Designing a nanobody against a RelE/ParE family toxin

A phenylalanine sits on a strand of this toxin, an oily ring in a site otherwise rich in arginines and other polar residues. The target is a type II toxin-antitoxin system RelE/ParE family toxin from the Terrabacteria group, and the binder is a 115-residue nanobody.

Target sequence: MRYRIRFTAEAQREGNRLPGHVRQRILRLVEGQAADPYPTEAVELRDCPGFHRIRVDRRRLVYFVDEDAGIVWIIRTGLKHGPEFYQDLPSPG

Starting nanobody: EVQLVESGGGLVQAGESLRLSCAASGSDIAFNDMGWYRQPPGKQREGVAAIDVLSDTEYAESVKGRFAISKANAKNTVYLQMNSLRPEDTAVYYCKVENPARDYWGQGTQVTVSS

In silico complex, binder last:
């Protein structure tokens, strides 16, 4: 199955601030998620069921897979300063 | 701020081709779905072509096989190649960035196809 990829508004804003090499790594990861949204480096977040993250340097690629719609929602692409980074993750819509 | 500037419109004869460009600023098109819409004289704006983050494309039935949407992420620009133009393709063509918080539209570029 080929998933569609969508970025939330916050993920887009964070994306606009990415260093060039991080930007390219994130785009490559996201391209791979169309075929397999669960690469081995992905970790499901314990306190946010259904949400996953991949580390990219000091940044986190946080995403949610809507299996019914066939969409991988990119929720965050920003710097993680502490555990509050995962608070209030938006429901993809 | 997100801005979209369309260009490449004009007056052409039926059967000819045009290429539209949409230069984006304030947003990285690599992270967005992008689209072309058109508003024919006296009609509502309608979808023409779309391209997603993965560069997968969709087209209105009336333009399939004649129009091709593409993008150049390095230039932050979206294109619409319009071949085999018909008088019914006459419209103001708009570029759109799909953003979950709000849509962003360009100012439009006029395409007029005479028979």
């Amino acid at each position: 199955m080929r998933y569609r990829i969508r970025f939330t508004a916050e993920a887009q804003r964070e994306g606009n601030r990415l260093p060039g090499h991080v930007r390219q790594r994130i785009l490559r990861l996201v391209e791979g998620q169309a075929a397999d949204p669960y690469p081995t480096e992905a970790v499901e977040l314990r306190d946010c069921p259904g949400f996953h993250r991949i580390r990219v340097d000091r940044r986190r690629l946080v995403y949610f897979v809507d299996e019914d719609a066939g969409i991988v929602w990119i929720i965050r692409t920003g710097l993680k300063h502490g555990p509050e980074f995962y608070q209030d993750l938006p429901s993809p819509g | 701020e997100v801005q979209l500037v369309e260009s490449g419109g004009g007056l052409v004869q039926a059967g000819e081709s045009l290429r539209l460009s949409c230069a984006a600023s304030g947003s990285d098109i690599a992270f967005n779905d992008m689209g072309w819409y058109r508003q024919p004289p006296g009609k509502q704006r309608e979808g023409v072509a779309a391209i997603d983050v993965l560069s997968d494309t969709e087209y209105a039935e009336s333009v399939k096989g004649r129009f091709a949407i593409s993008k150049a992420n390095a230039k932050n620009t979206v294109y619409l190649q319009m071949n085999s133009l018909r008088p019914e393709d006459t419209a103001v063509y708009y570029c759109k960035v799909e953003n979950p918080a709000r849509d962003y539209w360009g100012q439009g570029t006029q395409v007029t196809v005479s028979s």

All structures and outcomes here are computed predictions, plausible but untested by experiment. Residues are numbered sequentially along each chain, with no antibody numbering scheme. Each variant changes the nanobody and is compared with the reference, the best design so far, from which it is made.

1. Does D33→Q raise, lower or preserve predicted binding? It lowers it sharply. In the reference, D33 of the CDR1 loop forms salt bridges with the target's R4 and R6. With neutral glutamine, the nanobody cannot be placed reliably, which suggests that these arginines need a negative partner.

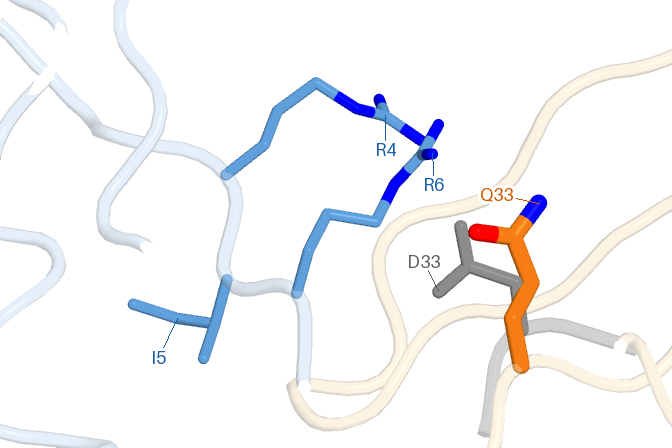
D33→Q, with the old side chain in gray, the new one in orange and target residues R4, I5 and R6 in blue. Throughout, dashed lines are the polar contacts of just the one model drawn; the text goes by what most predictions agree on, which may be fewer bonds.

2. Does F31→I help or hurt? It is predicted to hurt badly. The ring of F31, in CDR1, lies against the target's F7, G15, R23 and L27, where strand meets helices. Isoleucine leaves no dependable binding arrangement. It is also hydrophobic, so the trouble may be its shape, which branches close to the backbone.

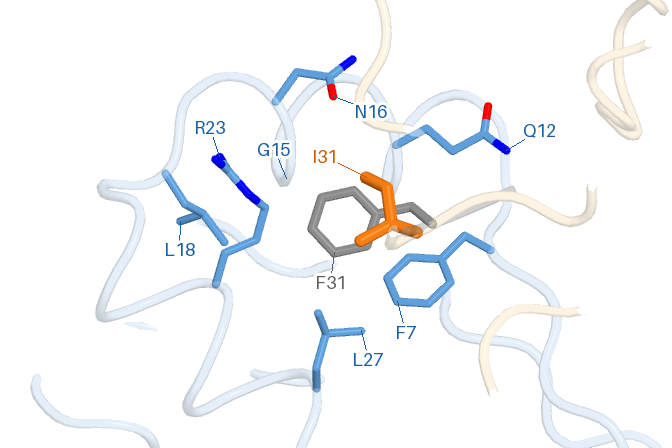
F31→I among target residues F7, G15, R23 and L27.

3. Which way does binding move with D28→Q + D52→Q + N99→S? Upward: predicted binding improves, and this becomes the reference. Q28 trades a salt bridge with target R23 for packing against R23 and N16, keeping its backbone hydrogen bond to N16. In CDR2, Q52 likewise swaps a salt bridge with target R4 for packing, while S99 in CDR3 preserves the hydrogen bond to target Q12. Elsewhere, the binder's F31 gains a backbone hydrogen bond to Q12, and its L54 and P100 reach target V30 and W73, respectively. No single change can take the credit.

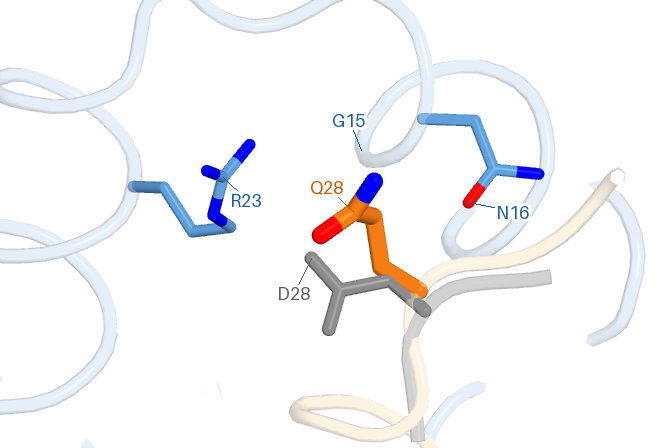
D28→Q beside target residues G15, N16 and R23.

4. True or false: S27→T + Q52→E + P100→A would outperform the reference. False, it is expected to fall far short. Binder position 27 only grazes target N16 with either side chain. E52 adds a salt bridge to target R4, but A100 loses target W73 and the binder's L54 loses target V30. The lost packing may outweigh the new charge pair, though the changes are not tested separately.

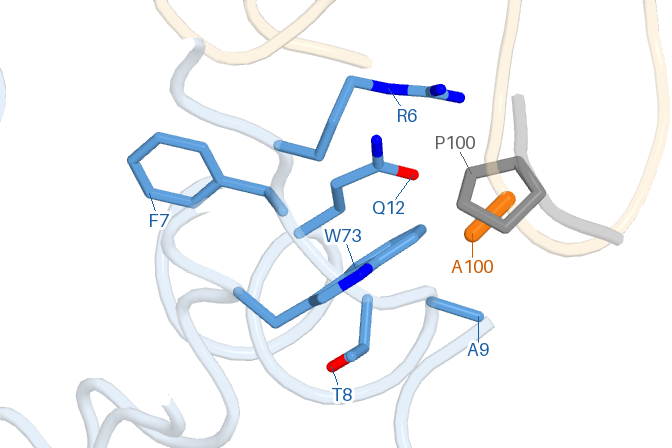
P100→A near target residues T8, A9 and W73.

5. Does S99→T raise, lower or preserve binding? It lowers it in the prediction. Threonine keeps a hydroxyl group but loses serine's hydrogen bond to target Q12, perhaps because its extra methyl group is awkward here. The binder's F31 gains packing against Q12, while its Q28 lets go of target N16 and R23.

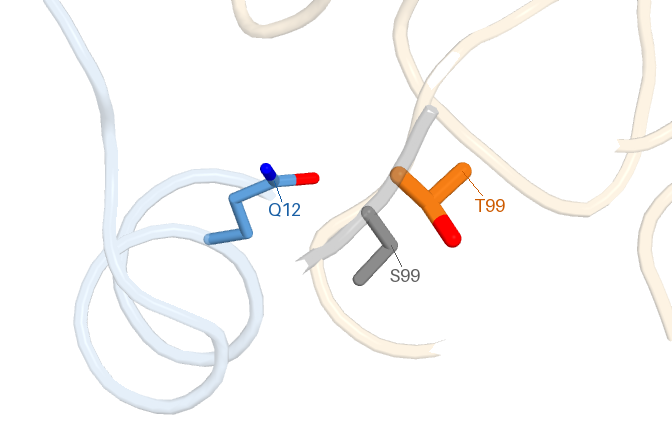
S99→T beside target residue Q12.

6. Does L54→F + A101→S help or hurt? It hurts modelled binding. F54 keeps leucine's contacts with target I5, V30 and E31 and adds L27, while S101 loses a faint touch on target A9. The binder's F31 and E98 also gain contacts, with target Q12 and R4. However, Q28 again detaches from target N16 and R23, which may cost more than the additions bring.

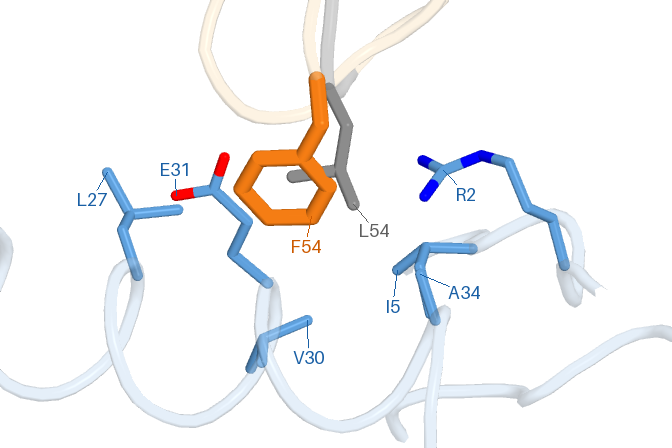
L54→F among target residues I5, L27, V30 and E31.

7. In which direction does N32→L + V53→L + S99→K send binding? Steeply downward, by prediction. In the reference, N32 and S99 both hydrogen bond to target Q12, and V53 rests against target F7. The variant has no trustworthy placement. Leucine cannot replace the side-chain bond of N32 and lysine is much longer than serine, so disruption around Q12 is one plausible cause.

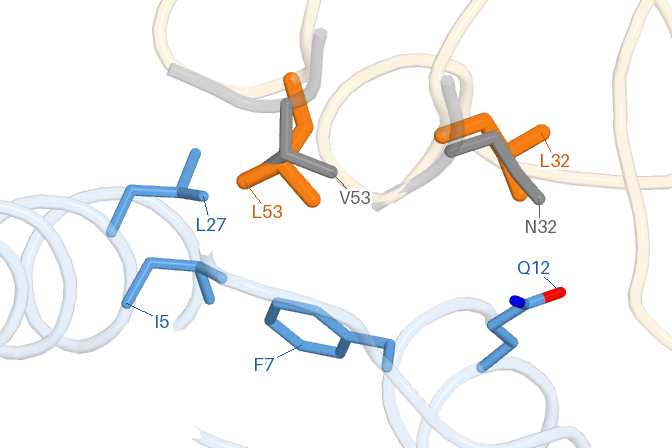
V53→L and N32→L with target residues I5, F7, Q12 and L27.

8. True or false: S27→K + L54→I + D56→N would beat the reference. False, the two are predicted to roughly tie, and the reference stays. K27 merely brushes target Q12, I54 exchanges target V30 for A34, and N56 gives up the salt bridge to target R2. Elsewhere, the binder's E98 gains a salt bridge to target R4, Q28 loses target N16, and F31 trades its backbone bond to target Q12 for packing. The R2 bridge seems dispensable, at least in this combination.

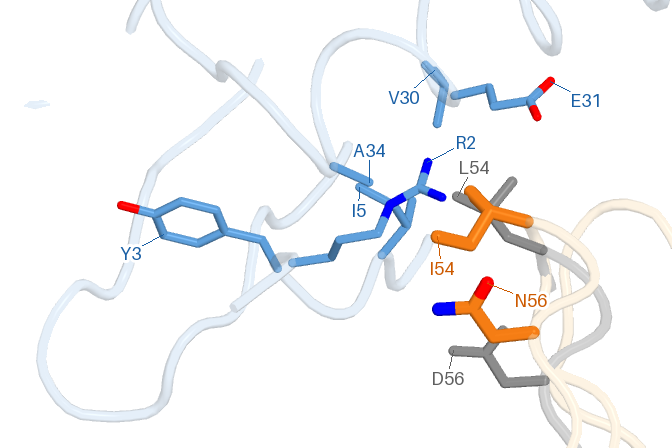
L54→I and D56→N near target residues R2, I5, E31 and A34.

9. Does P100→Y raise, lower or preserve binding? It roughly preserves computed binding and is not carried forward. Tyrosine keeps proline's contacts with target T8 and W73 and adds A9. This part of CDR3 appears to have room for a large ring without gaining much from it.

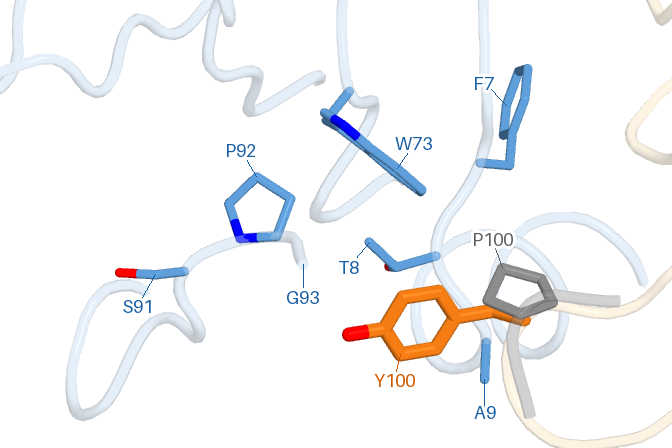
P100→Y with target residues T8, A9 and W73.

10. Does N32→Y help or hurt? It is predicted to help, and it joins the reference. Asparagine at this CDR1 position hydrogen bonds to target Q12. Tyrosine lies against Q12 and hydrogen bonds to target N16, one helical turn further on. A ring tipped with a hydroxyl can serve both residues at once, which probably outweighs the binder's L54 losing target V30.

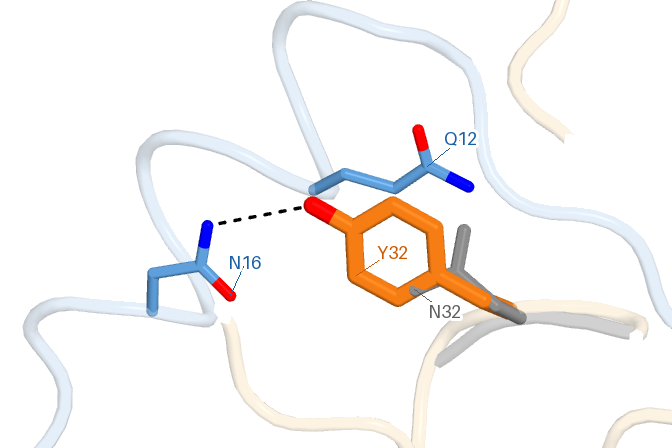
N32→Y beside target residues Q12 and N16.

11. Which way does binding shift with L54→T + S99→R? Downward: predicted binding deteriorates greatly. The smaller T54 keeps target I5 but loses E31. R99 only skims target Q12, where serine makes a hydrogen bond, and brings positive charge toward an arginine-rich site. Either change could be responsible, and a new salt bridge from the binder's E98 to target R4 does not compensate.

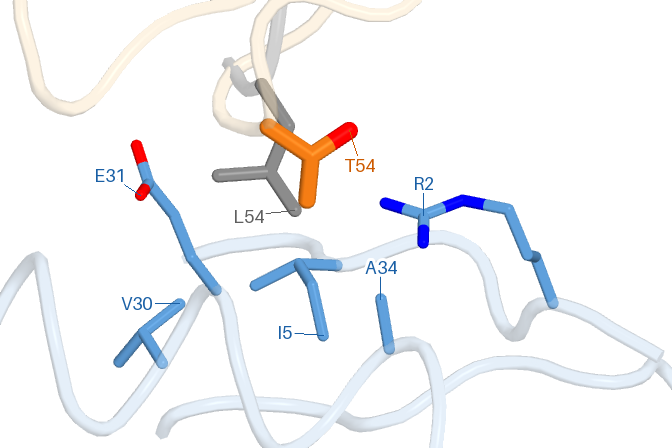
L54→T near target residues I5, V30 and E31.

12. True or false: V53→L alone would outperform the reference. False, it is expected to underperform. Leucine keeps valine's contact with target F7 and adds I5, while the binder's F31 gains target L18. These contacts do not explain the decline, though the longer side chain may crowd this part of CDR2.

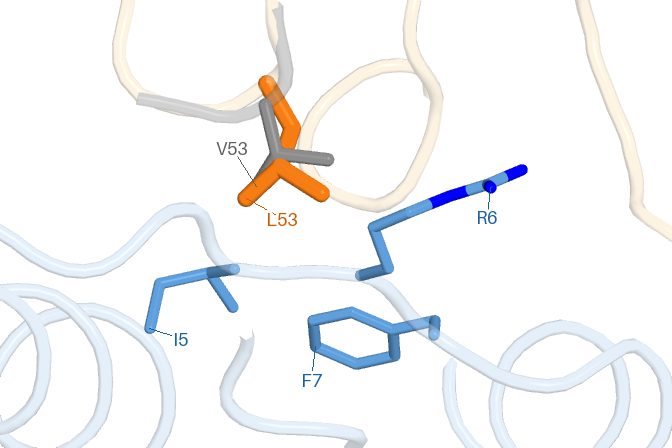
V53→L beside target residues I5, R6 and F7.

13. Does F31→H + D33→N raise, lower or preserve binding? It lowers predicted binding severely, leaving no convincing complex. Histidine puts a more polar ring where F31 meets target F7 and L27. Asparagine keeps the size of D33 but removes the charge that pairs with target R4 and R6. Either could do harm, and the result echoes D33→Q.

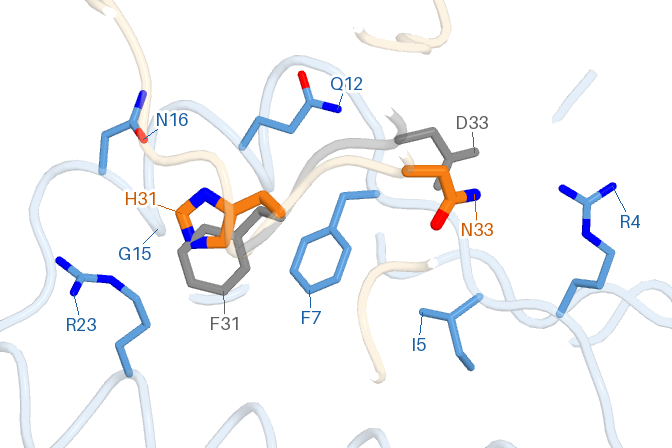
F31→H and D33→N with target residues R4, F7, G15 and R23.

14. Does S27→T + D33→S + V53→N help or hurt? It is predicted to hurt a great deal, and the nanobody's position becomes uncertain. S27 has only a glancing contact with target N16 to lose. The likelier causes are removing the acid that faces target R4 and R6, and putting a polar amide where valine meets target F7.

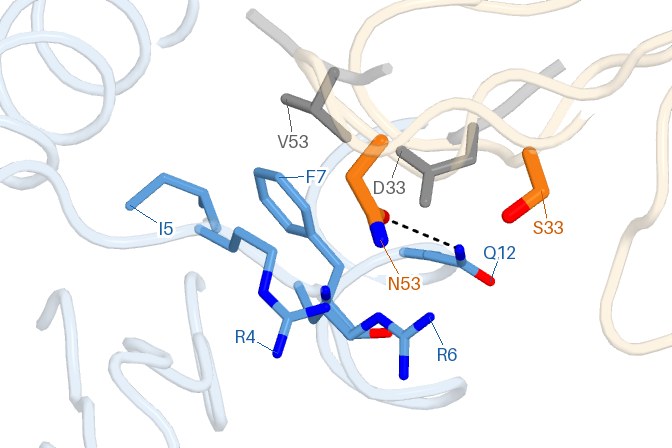
V53→N and D33→S near target residues R4, R6 and F7.

15. In which direction does Q28→I + Q52→D move binding? Downward: modelled binding weakens. I28 keeps the backbone bond to target N16 and the packing against R23, but loses glutamine's hydrogen bond to R23 and its packing against N16. D52 finds no lasting partner, despite pairing with target R4 in the starting design. Nearby, the binder's S27 and F31 gain contacts, but its A30, Y32 and D33 lose their links to target L27, N16 and R4, respectively. That suggests a less favorable seating of CDR1.

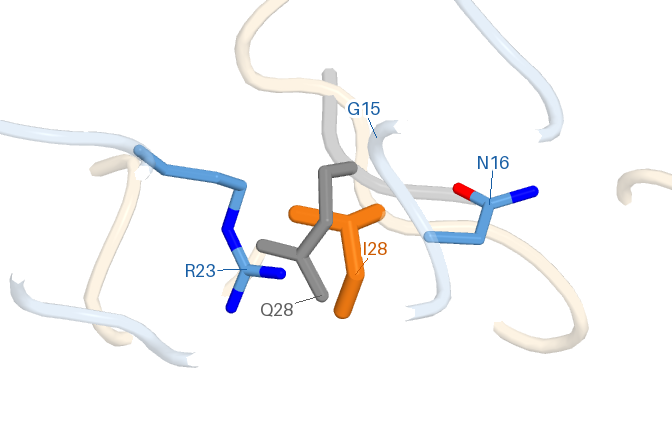
Q28→I beside target residues G15, N16 and R23.

16. True or false: F31→L + A101→P would outperform the reference. True, it is predicted to bind better, and both changes are kept. L31 retains target F7, G15 and R23 and the backbone bond to Q12, giving up L27 for packing against Q12 and N16. Leucine branches further from the backbone than isoleucine, which may suit this spot. P101 makes no persistent contact but could stiffen CDR3, where E98 gains a salt bridge to target R6 and a backbone bond to Q12, and P100 loses target T8. The two effects cannot be separated.

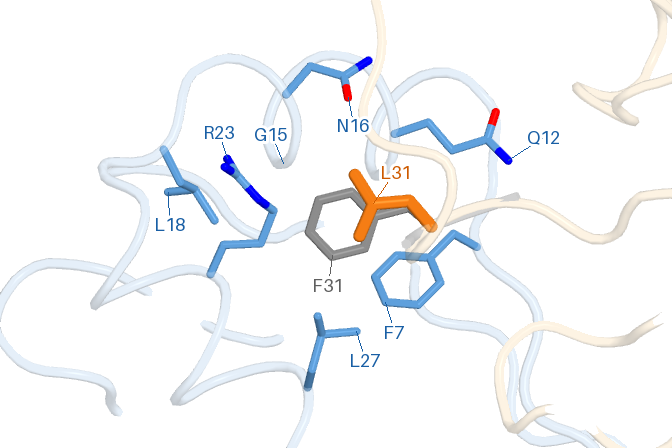
F31→L among target residues F7, Q12, G15, N16 and R23.

The best design overall carries D28→Q + F31→L + N32→Y + D52→Q + N99→S + A101→P. It is predicted to bind far better than the starting nanobody, with a confidently modelled interface.

Final nanobody: EVQLVESGGGLVQAGESLRLSCAASGSQIALYDMGWYRQPPGKQREGVAAIQVLSDTEYAESVKGRFAISKANAKNTVYLQMNSLRPEDTAVYYCKVESPPRDYWGQGTQVTVSS

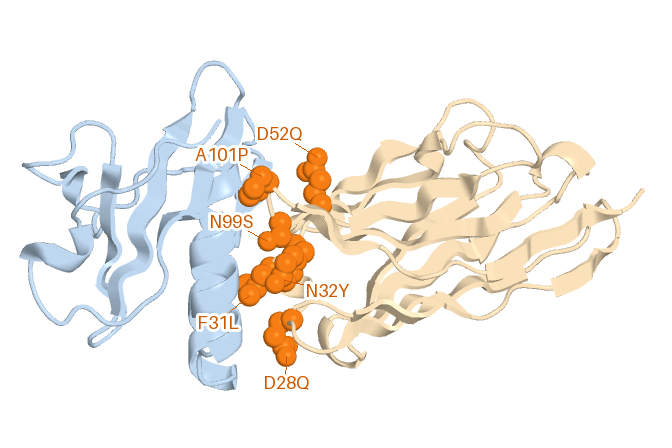
The final complex, with the target in pale blue, the binder in pale orange and side chains that differ from the start as orange spheres.

So what does this target want? Along its strand, the predictions favor an aspartate at binder position 33, facing target R4 and R6 and supported by the binder's E98. Around target F7, they favor hydrophobic side chains of particular shapes: leucine or phenylalanine at binder position 31 and a compact valine at 53. Leucine at 54 covers target I5 and E31, and isoleucine appears tolerable there.

Along the target's helices, the predictions favor hydrogen bonding combined with close packing: tyrosine at binder position 32 spanning target Q12 and N16, a small serine at 99 bonding to Q12, and glutamine at 28 meeting N16 and R23. The glutamines at 28 and 52, like the leucine at 31 and proline at 101, are supported only in combination with other changes.

The predictions argue against neutralizing the binder's D33, against isoleucine at 31, and against enlarging 53 or 99. Less directly, they also disfavor polar side chains facing target F7. Nor do they reward an acid for every target arginine: the favored design keeps the charge at 33 and uses neutral glutamine at both 28 and 52.